# Fitting a minibinder to an arginine-rich face of holo-ACP synthase

The chemical problem on this face of bacterial holo-[acyl-carrier-protein] synthase is that aromatic side chains sit among arginines and a couple of acids. A binder has to cover greasy surface without stranding the neighboring charges away from water. All structures and binding effects here were computed, so treat them as plausible estimates rather than measurements.

Target: MILGMGSDLIDIRRIEKSIERHGDRFTARCFTQIEQQRSDARRNRAASYAKRFAAKEACAKALGTGIARGVFWREMGVVNLDGGKPTMELTGRAAEHLAGLTPDGMTARIHLTITDDYPLAQAFVIIEAV

Starting 67-residue binder: MTREEENEELVEAILNANKSQSEDDFRDVLILMFVYIDDEDAIMKLYHLMRSGNATPEEVYKILESI

The predicted pose of the binder on its target:
């Protein structure tokens, strides 16, 4: 059963400007440590950060709250499963929202795909109960 | 930048987005809030105030000065 879905499309150049102006202050405050470690190891850091920014926005839309309703970017983190497949890890208020959406006796699963084709980065999130 | 300069930039950005009610502006200002502010409760107060369309400079400065 689909609990929610969301997508986001972002201009990588916005992320480039934020990194240029604010440096680690931007990346440390808007991204989890795991996301920073992954993105900082990439040849194109800005594209990696942009995909993760879009993933957080898409996830917030899939939760039905958006960031404006108390779900913070740091509570939604892109992590990688075995083999490198990306997914979302939720903590705090984001996790509480997902638990509230999930029917009793079922388990929530988050599906994430991320891509970029400069200057655009895109994320797509589906949340299901199984 | 000094804290005062950061606060002046935040106030201007918040009031502009409060007036425009543009989703792009809200997103840009929210990024700026996360960069300049370490207090999540303050960020939420400012964000809700900005989205209300009723933000005033006095209210914004009051929240910024409380952190």
């Amino acid at each position: 059963m689909i609990l929610g879905m969301g997508s986001d499309l972002i201009d990588i150049r916005r992320i480039e400007k934020s990194i240029e102006r604010h440096g680690d202050r931007f990346t440390a405050r808007c991204f989890t440590q795991i996301e920073q470690q992954r993105s900082d190891a990439r040849r194109n850091r800005a594209a990696s950060y942009a995909k993760r920014f879009a993933a957080k926005e898409a996830c917030a839309k899939a939760l039905g709250t958006g960031i404006a309703r108390g779900v913070f970017w740091r509570e939604m983190g892109v992590v990688n499963l075995d083999g490198g497949k990306p997914t979302m890890e939720l903590t705090g208020r984001a996790a509480e929202h997902l638990a509230g959406l999930t029917p009793d006796g079922m388990t929530a699963r988050i599906h994430l795909t991320i891509t970029d084709d400069y200057p655009l980065a895109q994320a797509f999130v589906i949340i299901e109960a199984v | 930048m000094t804290r005062e300069e950061e606060n002046e930039e935040l106030v201007e950005a918040i009031l502009n987005a409060n007036k425009s009610q543009s989703e792009d502006d809200f997103r840009d200002v929210l990024i700026l809030m996360f960069v300049y502010i370490d207090d999540e409760d303050a960020i939420m107060k400012l964000y809700h105030l900005m989205r209300s369309g009723n933000a005033t400079p006095e209210e914004v400065y009051k929240i910024l000065e409380s952190i």

At the start, binder helix 2 lay against the target's F26, F53 and W73, helix 3 met its A68 and F72, and helix 1 offered glutamates to its R21 and R25. Each step modified the best design so far, called the parent sequence. All changes are in the binder.

## Step 1: M1H + Y36G

M1 grazed target R21, while Y36 in helix 2 hydrogen-bonded to that arginine and leaned on target H22. For M1H + Y36G, predicted binding was steady, and the parent sequence stayed. H1 found no lasting partner, G36 only brushed target R25, and binder V35 lost its backbone hydrogen bonds to the target. The tyrosine's contacts were apparently dispensable here.

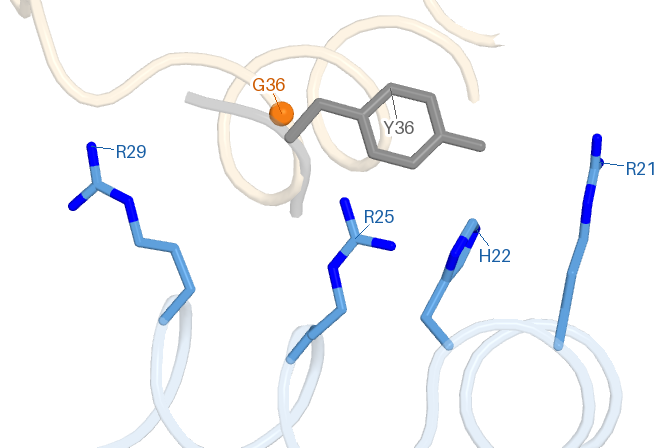
Y36G near target R21, H22, R25 and R29, with the old side chain gray, the new one orange and target residues blue. Only one of the repeated predictions is pictured each time, with dashes for its possible hydrogen bonds; the discussion ignores those that don't recur across predictions.

## Step 2: L30I + E40S

L30 in helix 2 touched target I67 and W73. E40 in helix 3 lay against target F72 and paired with R74, close to the like-charged E75. The variant was a comparable predicted hit and was set aside. I30 only skimmed target I67 and S40 lost contact, suggesting that neither original side chain contributed much on balance.

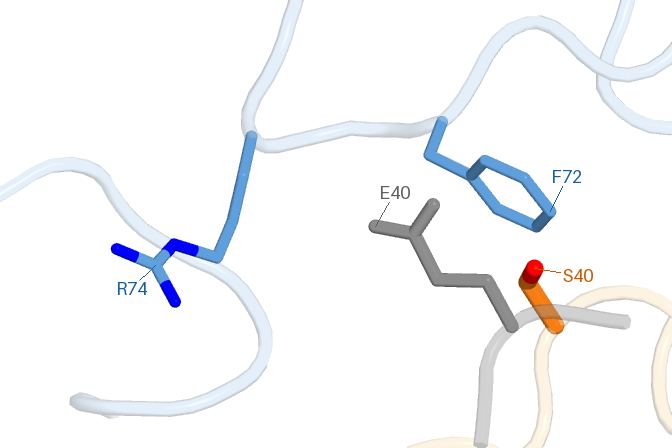
E40S beside target F72 and R74.

## Step 3: E40D + M44V

Both E40 and M44 rested on target F72 from helix 3. With E40D + M44V, the binder was expected to bind more tightly, and it became the parent sequence. D40 kept its contacts with target F72 and R74 without crowding E75. V44 touched target G70 as well as F72, and binder Y47 reached target I67. Relieved repulsion or a snugger fit could each explain the gain.

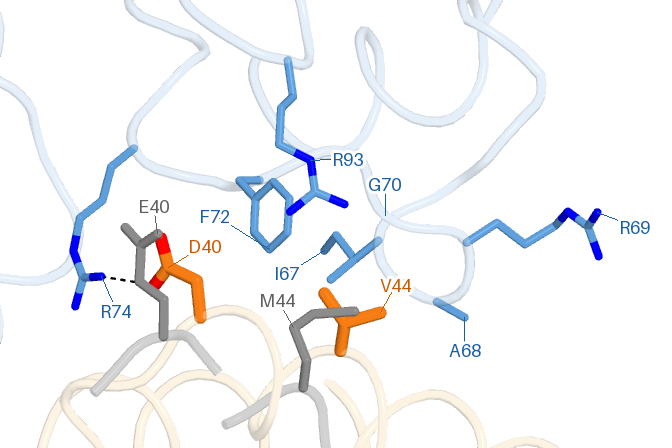
M44V and E40D among target residues including G70, F72 and R74.

## Step 4: D24N + D41H

D24 in helix 2 formed a salt bridge with target R14, as D41 in helix 3 did with target R93. Modelled binding held level, so neither change was kept. N24 still touched target R14, and H41 settled against target F72. Exposed salt bridges compete with water, which may be why losing these cost so little.

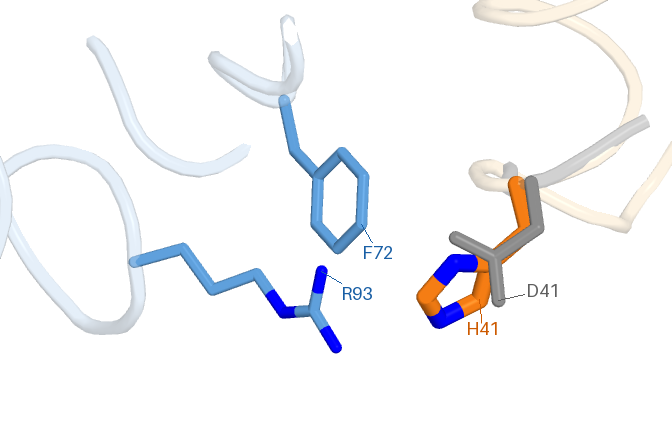
D41H with target F72 and R93.

## Step 5: Y36K + D41E

Y36 hydrogen-bonded to target R21 and lay along R25, while D41 paired with target R93. This binder was a weaker predicted hit than the parent sequence and was dropped. Both new side chains made only glancing contact, and binder E6 lost its salt bridge to target R25. Since glycine had been tolerated at 36, adding positive charge among arginines is a likelier culprit than removing the ring, though D41E may have contributed.

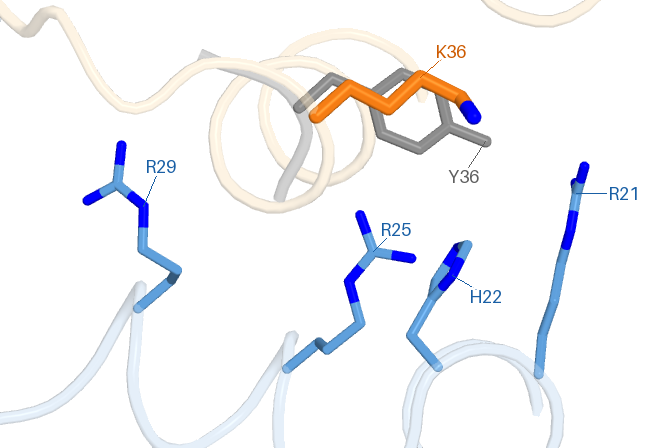
Y36K near target R21, H22, R25 and R29.

## Step 6: R27K

R27 in helix 2 bridged target D8 and E57, hydrogen-bonded to the backbone of target L9, and touched its I10 and F53. With R27K, tighter binding was expected, and the change was carried forward. Lysine kept both salt bridges and the I10 contact but traded F53 for target R14, which binder D28 and I31 now also lay against. The slimmer cation may have let the helix settle differently.

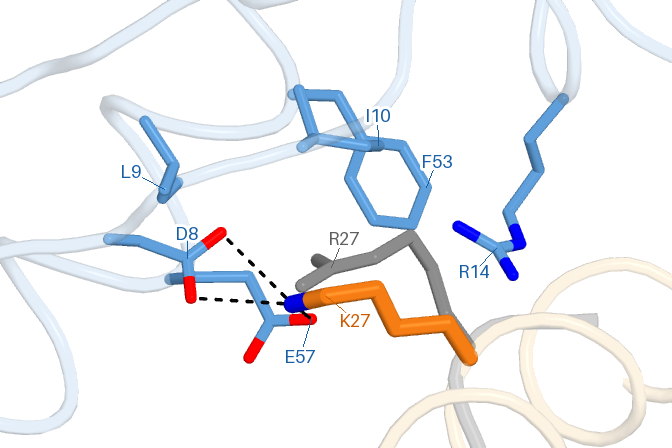
R27K with target D8, L9, I10, R14, F53 and E57.

## Step 7: K27R + L30A

K27 paired with target D8 and E57, and L30 contacted target I67 and W73. For K27R + L30A, computed binding was higher, giving a new parent sequence. R27 regained target F53, and A30 touched W73. Binder I31 now reached that tryptophan too, and F34 engaged target R29, although several contacts with target R14 disappeared.

This design differed from the step 3 design only by L30A, so that net gain belongs to alanine. Trimming the leucine probably let helix 2 seat more closely.

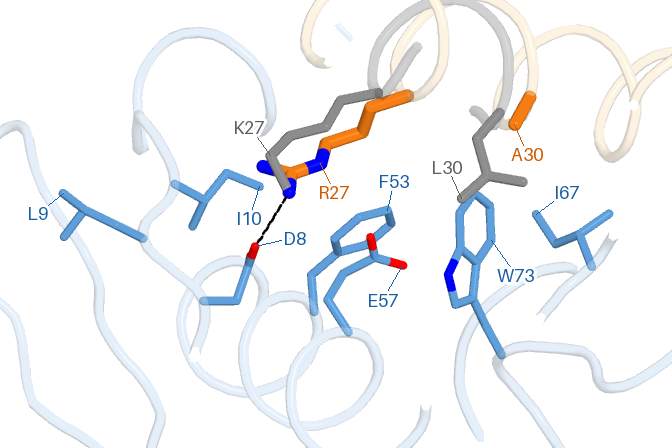
K27R and L30A with target residues including D8, F53, E57, I67 and W73.

## Step 8: E4A + I37L

E4 in helix 1 had no regular target partner, and I37, in the loop after helix 2, hydrogen-bonded through its backbone to target R29. The pair was a comparable hit in the prediction and was not retained. A4 stayed out of contact and L37 kept the bond, as one might expect of a main-chain interaction.

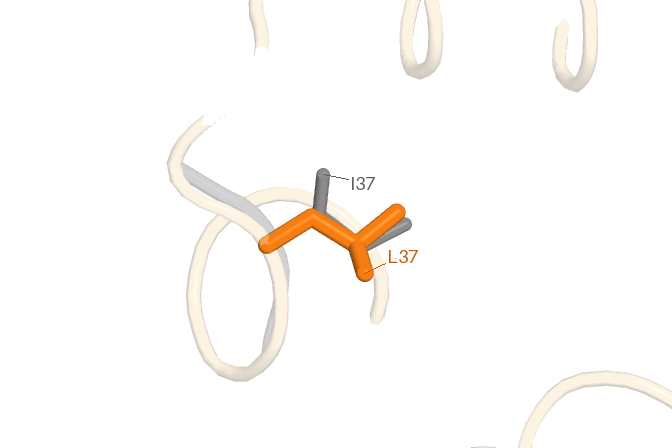
I37L, with no target residue near enough to draw.

## Step 9: L32Y + D40N

L32 in helix 2 just reached target H22. D40 touched target F72 and by now paired with R29. With L32Y + D40N, the binder was expected to bind less tightly and was discarded. Y32 lay against target R21 and H22, while the binder's E6 salt bridge and Y36 hydrogen bond vanished. N40 kept only target F72. Serine had been tolerated at 40 in an earlier background, so crowding by tyrosine is at least as plausible a cause as the lost charge.

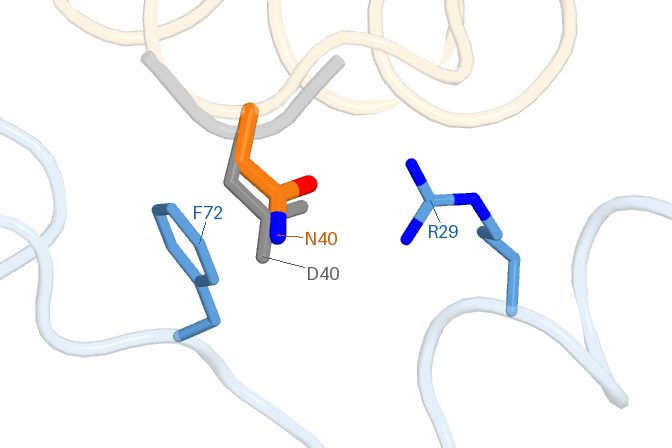
D40N beside target R29 and F72.

## Step 10: A13K + H48R

A13 in helix 1 made no lasting target contact, while H48 in helix 3 touched target A68 and hydrogen-bonded to its backbone. Predicted binding rose, and both changes joined the parent sequence. K13 remained off the interface, and R48 made the same contacts as histidine. Arginine is a good donor to backbone carbonyls, but the contacts do not explain the gain or show which change produced it.

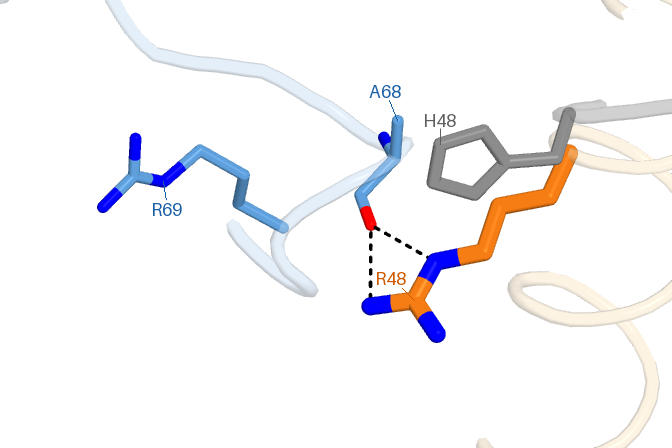
H48R next to target A68 and R69.

## Step 11: I43W + Y47F

In helix 3, I43 lightly touched target R29 and I67, and Y47 covered target I67 and A68. The variant was a far weaker predicted hit and was rejected. W43 pressed against target A68 and G70, while F47 lost contact. Binder A30 left target W73, and binder F34 left target I67 and F72. The bulky indole may have pried the hydrophobic patch apart, although the missing hydroxyl could also matter.

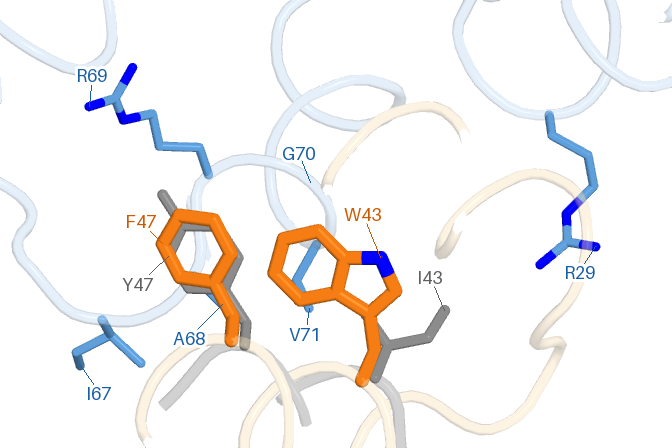
I43W and Y47F by target R29 and the loop from I67 to V71.

## Step 12: I37M + D38Y

In the loop, I37 bonded to target R29 through its backbone, and D38 formed a salt bridge with the same arginine. This binder was expected to bind just as tightly, leaving the parent sequence in place. M37 preserved the hydrogen bond and Y38 lay against target R29, but binder D40 also lost its salt bridge there. Aromatic contact with arginine may have offset the lost ion pairs.

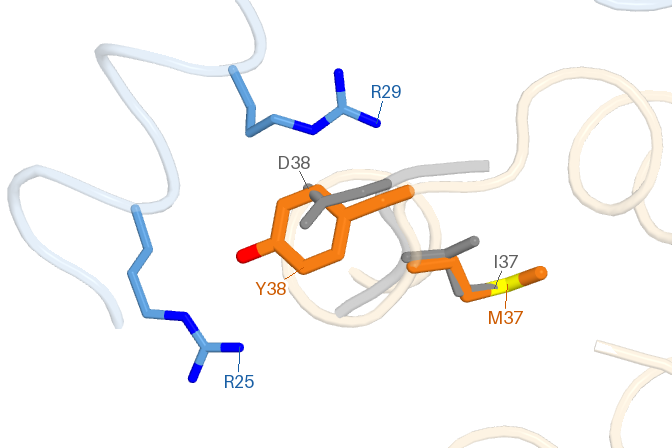
D38Y and I37M near target R25 and R29.

## Step 13: V44A + R48Q

V44 sat on target F72, and R48 touched target A68 and bonded to its backbone. For V44A + R48Q, modelled binding was lower, and the pair was dropped. A44 merely skimmed the target loop and Q48 hardly reached A68. Both shorter side chains probably loosened helix 3's hold, in unknown proportions.

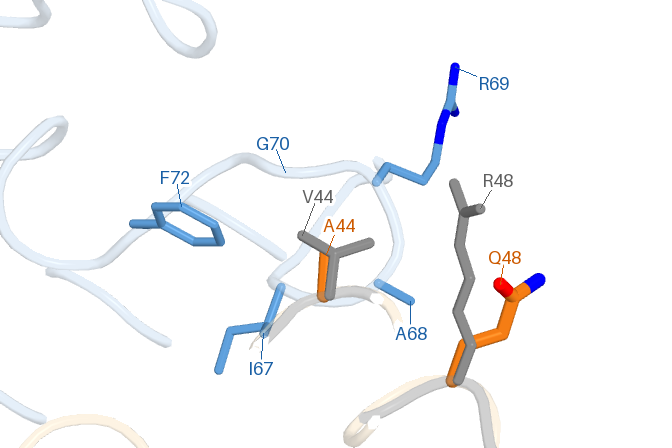
V44A and R48Q along target I67, A68, R69, G70 and F72.

## Step 14: M1I + E6R

M1 had a fleeting contact with target R21, and E6 in helix 1 paired with target R25. The variant was a comparable predicted hit and was not adopted. Neither new residue held on to the target. Even a charge reversal was tolerated, presumably because this peripheral arginine could turn toward solvent.

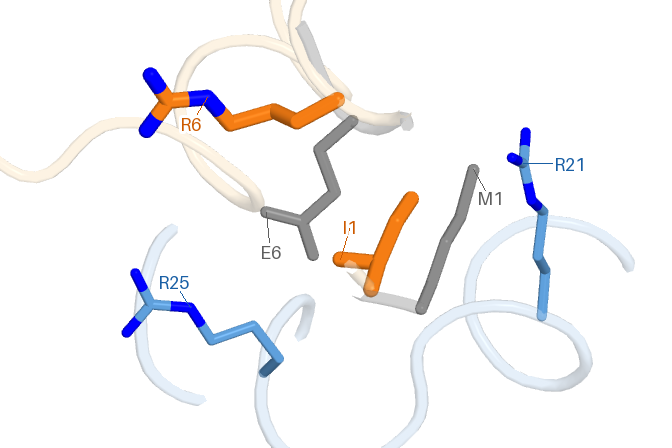
E6R and M1I near target R21 and R25.

## Step 15: F34L + Y47F

F34 in helix 2 nestled among target R29, C30, I67, F72 and W73, while Y47 rested on target I67 and A68. With F34L + Y47F, the binder was expected to bind much less tightly and was discarded. L34 kept the backbone bond to target R29, but its packing shrank to C30 and W73. F47 retained tyrosine's contacts. An underfilled pocket is the natural reading, yet Y47F appeared in step 11's large drop too and cannot be cleared.

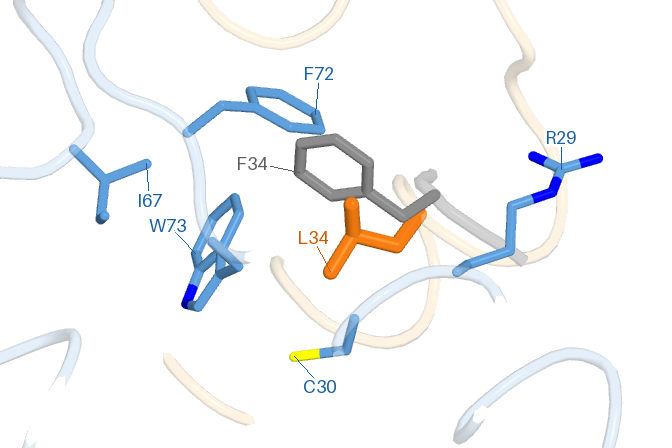
F34L among target R29, C30, I67, F72 and W73.

## Step 16: D38E + D40E

Both aspartates paired with target R29, and D40 also touched target F72. Computed binding was steady, so the aspartates stayed. The longer glutamates lost both salt bridges, though E40 still met target F72. These ion pairs again looked optional, hinting that M44V mattered more in step 3.

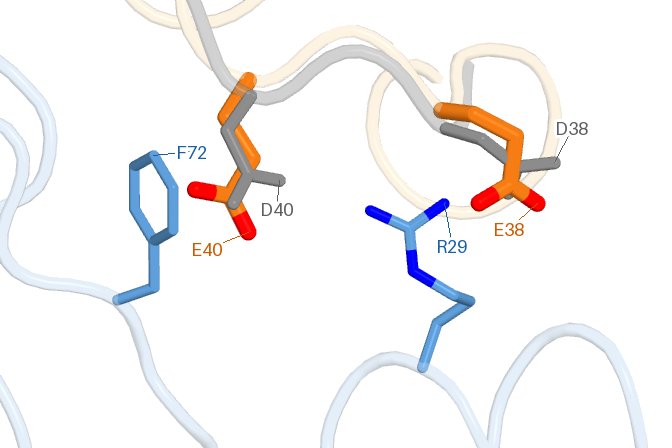
D40E and D38E beside target R29 and F72.

## Step 17: D24E + F34Y

D24 now only grazed target R14, and F34 occupied the pocket lined by target C30, I67, F72 and W73. This binder was a weaker predicted hit and was set aside. E24 lay against target R14, and Y34 kept all of phenylalanine's contacts. Burying a hydroxyl in a greasy pocket could account for the loss, though D24E was not tested alone.

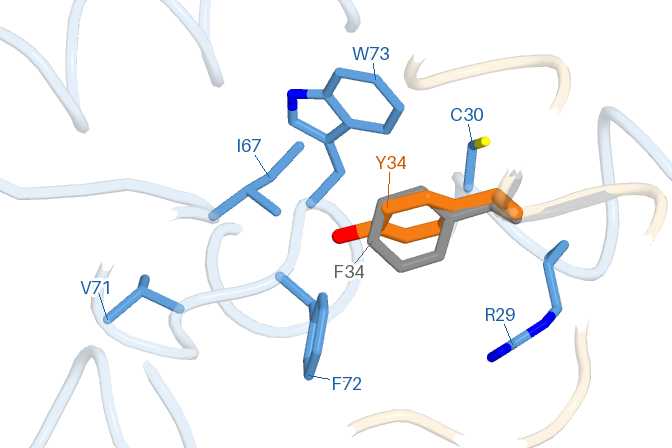
F34Y with target R29, C30, I67, V71, F72 and W73.

## Step 18: D24V + A30S

D24 sat at the fringe of target R14, and A30 touched target W73. With D24V + A30S, binding was expected to be just as tight, and the parent sequence stood. V24 met target R14 and S30 kept the tryptophan contact, consistent with small size mattering more than polarity at 30.

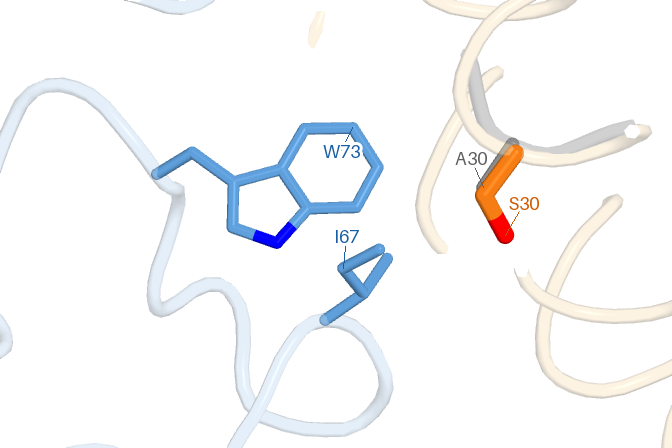
A30S beside target I67 and W73.

## Step 19: E9D + V44P

Binder E9 in helix 1 paired with target R21, and V44 contacted target F72. For E9D + V44P, predicted binding was lower, and neither was kept. D9 fell out of contact, and binder Y36 lost target R21 and H22. P44 still touched target F72, but proline lacks the amide hydrogen a helix uses and may have strained helix 3. Either change could be responsible.

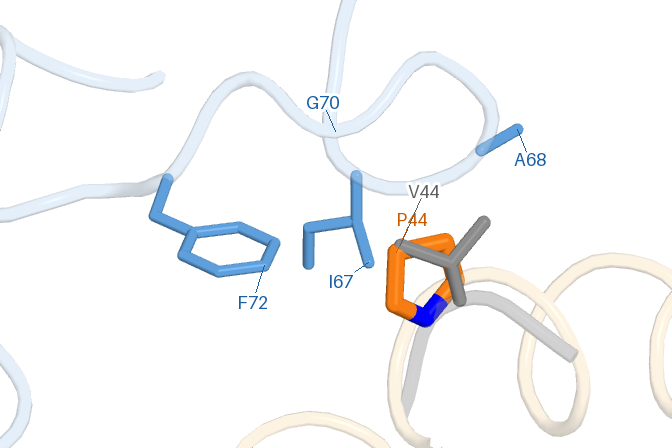
V44P near target I67, A68, G70 and F72.

## The resulting design

The best design came from step 10 and carried A13K + L30A + E40D + M44V + H48R. It was predicted to bind far better than the start, with a confidently modelled interface.

Final sequence: MTREEENEELVEKILNANKSQSEDDFRDVAILMFVYIDDDDAIVKLYRLMRSGNATPEEVYKILESI

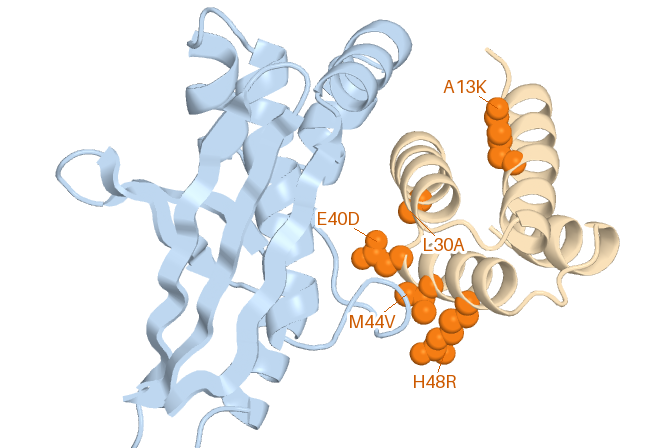
The whole final complex, with the target pale blue, the binder pale orange and side chains that differ from the start as orange spheres.

## What this target wants

The predictions favor a close hydrophobic fit from helix 2. That means phenylalanine at binder position 34, a small residue at 30 against target W73, and the never-varied I31 and V35 over target F26. Position 27 suits a cation between target D8 and E57, with lysine ahead when 30 was leucine and only arginine tried alongside alanine.

On helix 3, the favored combination is V44 on target F72, with Y47 and R48 by target A68. Salt bridges from binder positions 6, 24, 38, 40 and 41 looked individually negotiable.

The predictions argue against bulky aromatics at 32 or 43, lysine at 36, leucine or tyrosine at 34, alanine or proline at 44, and phenylalanine at 47. Each of those warnings came from paired changes, so the blame remains an inference.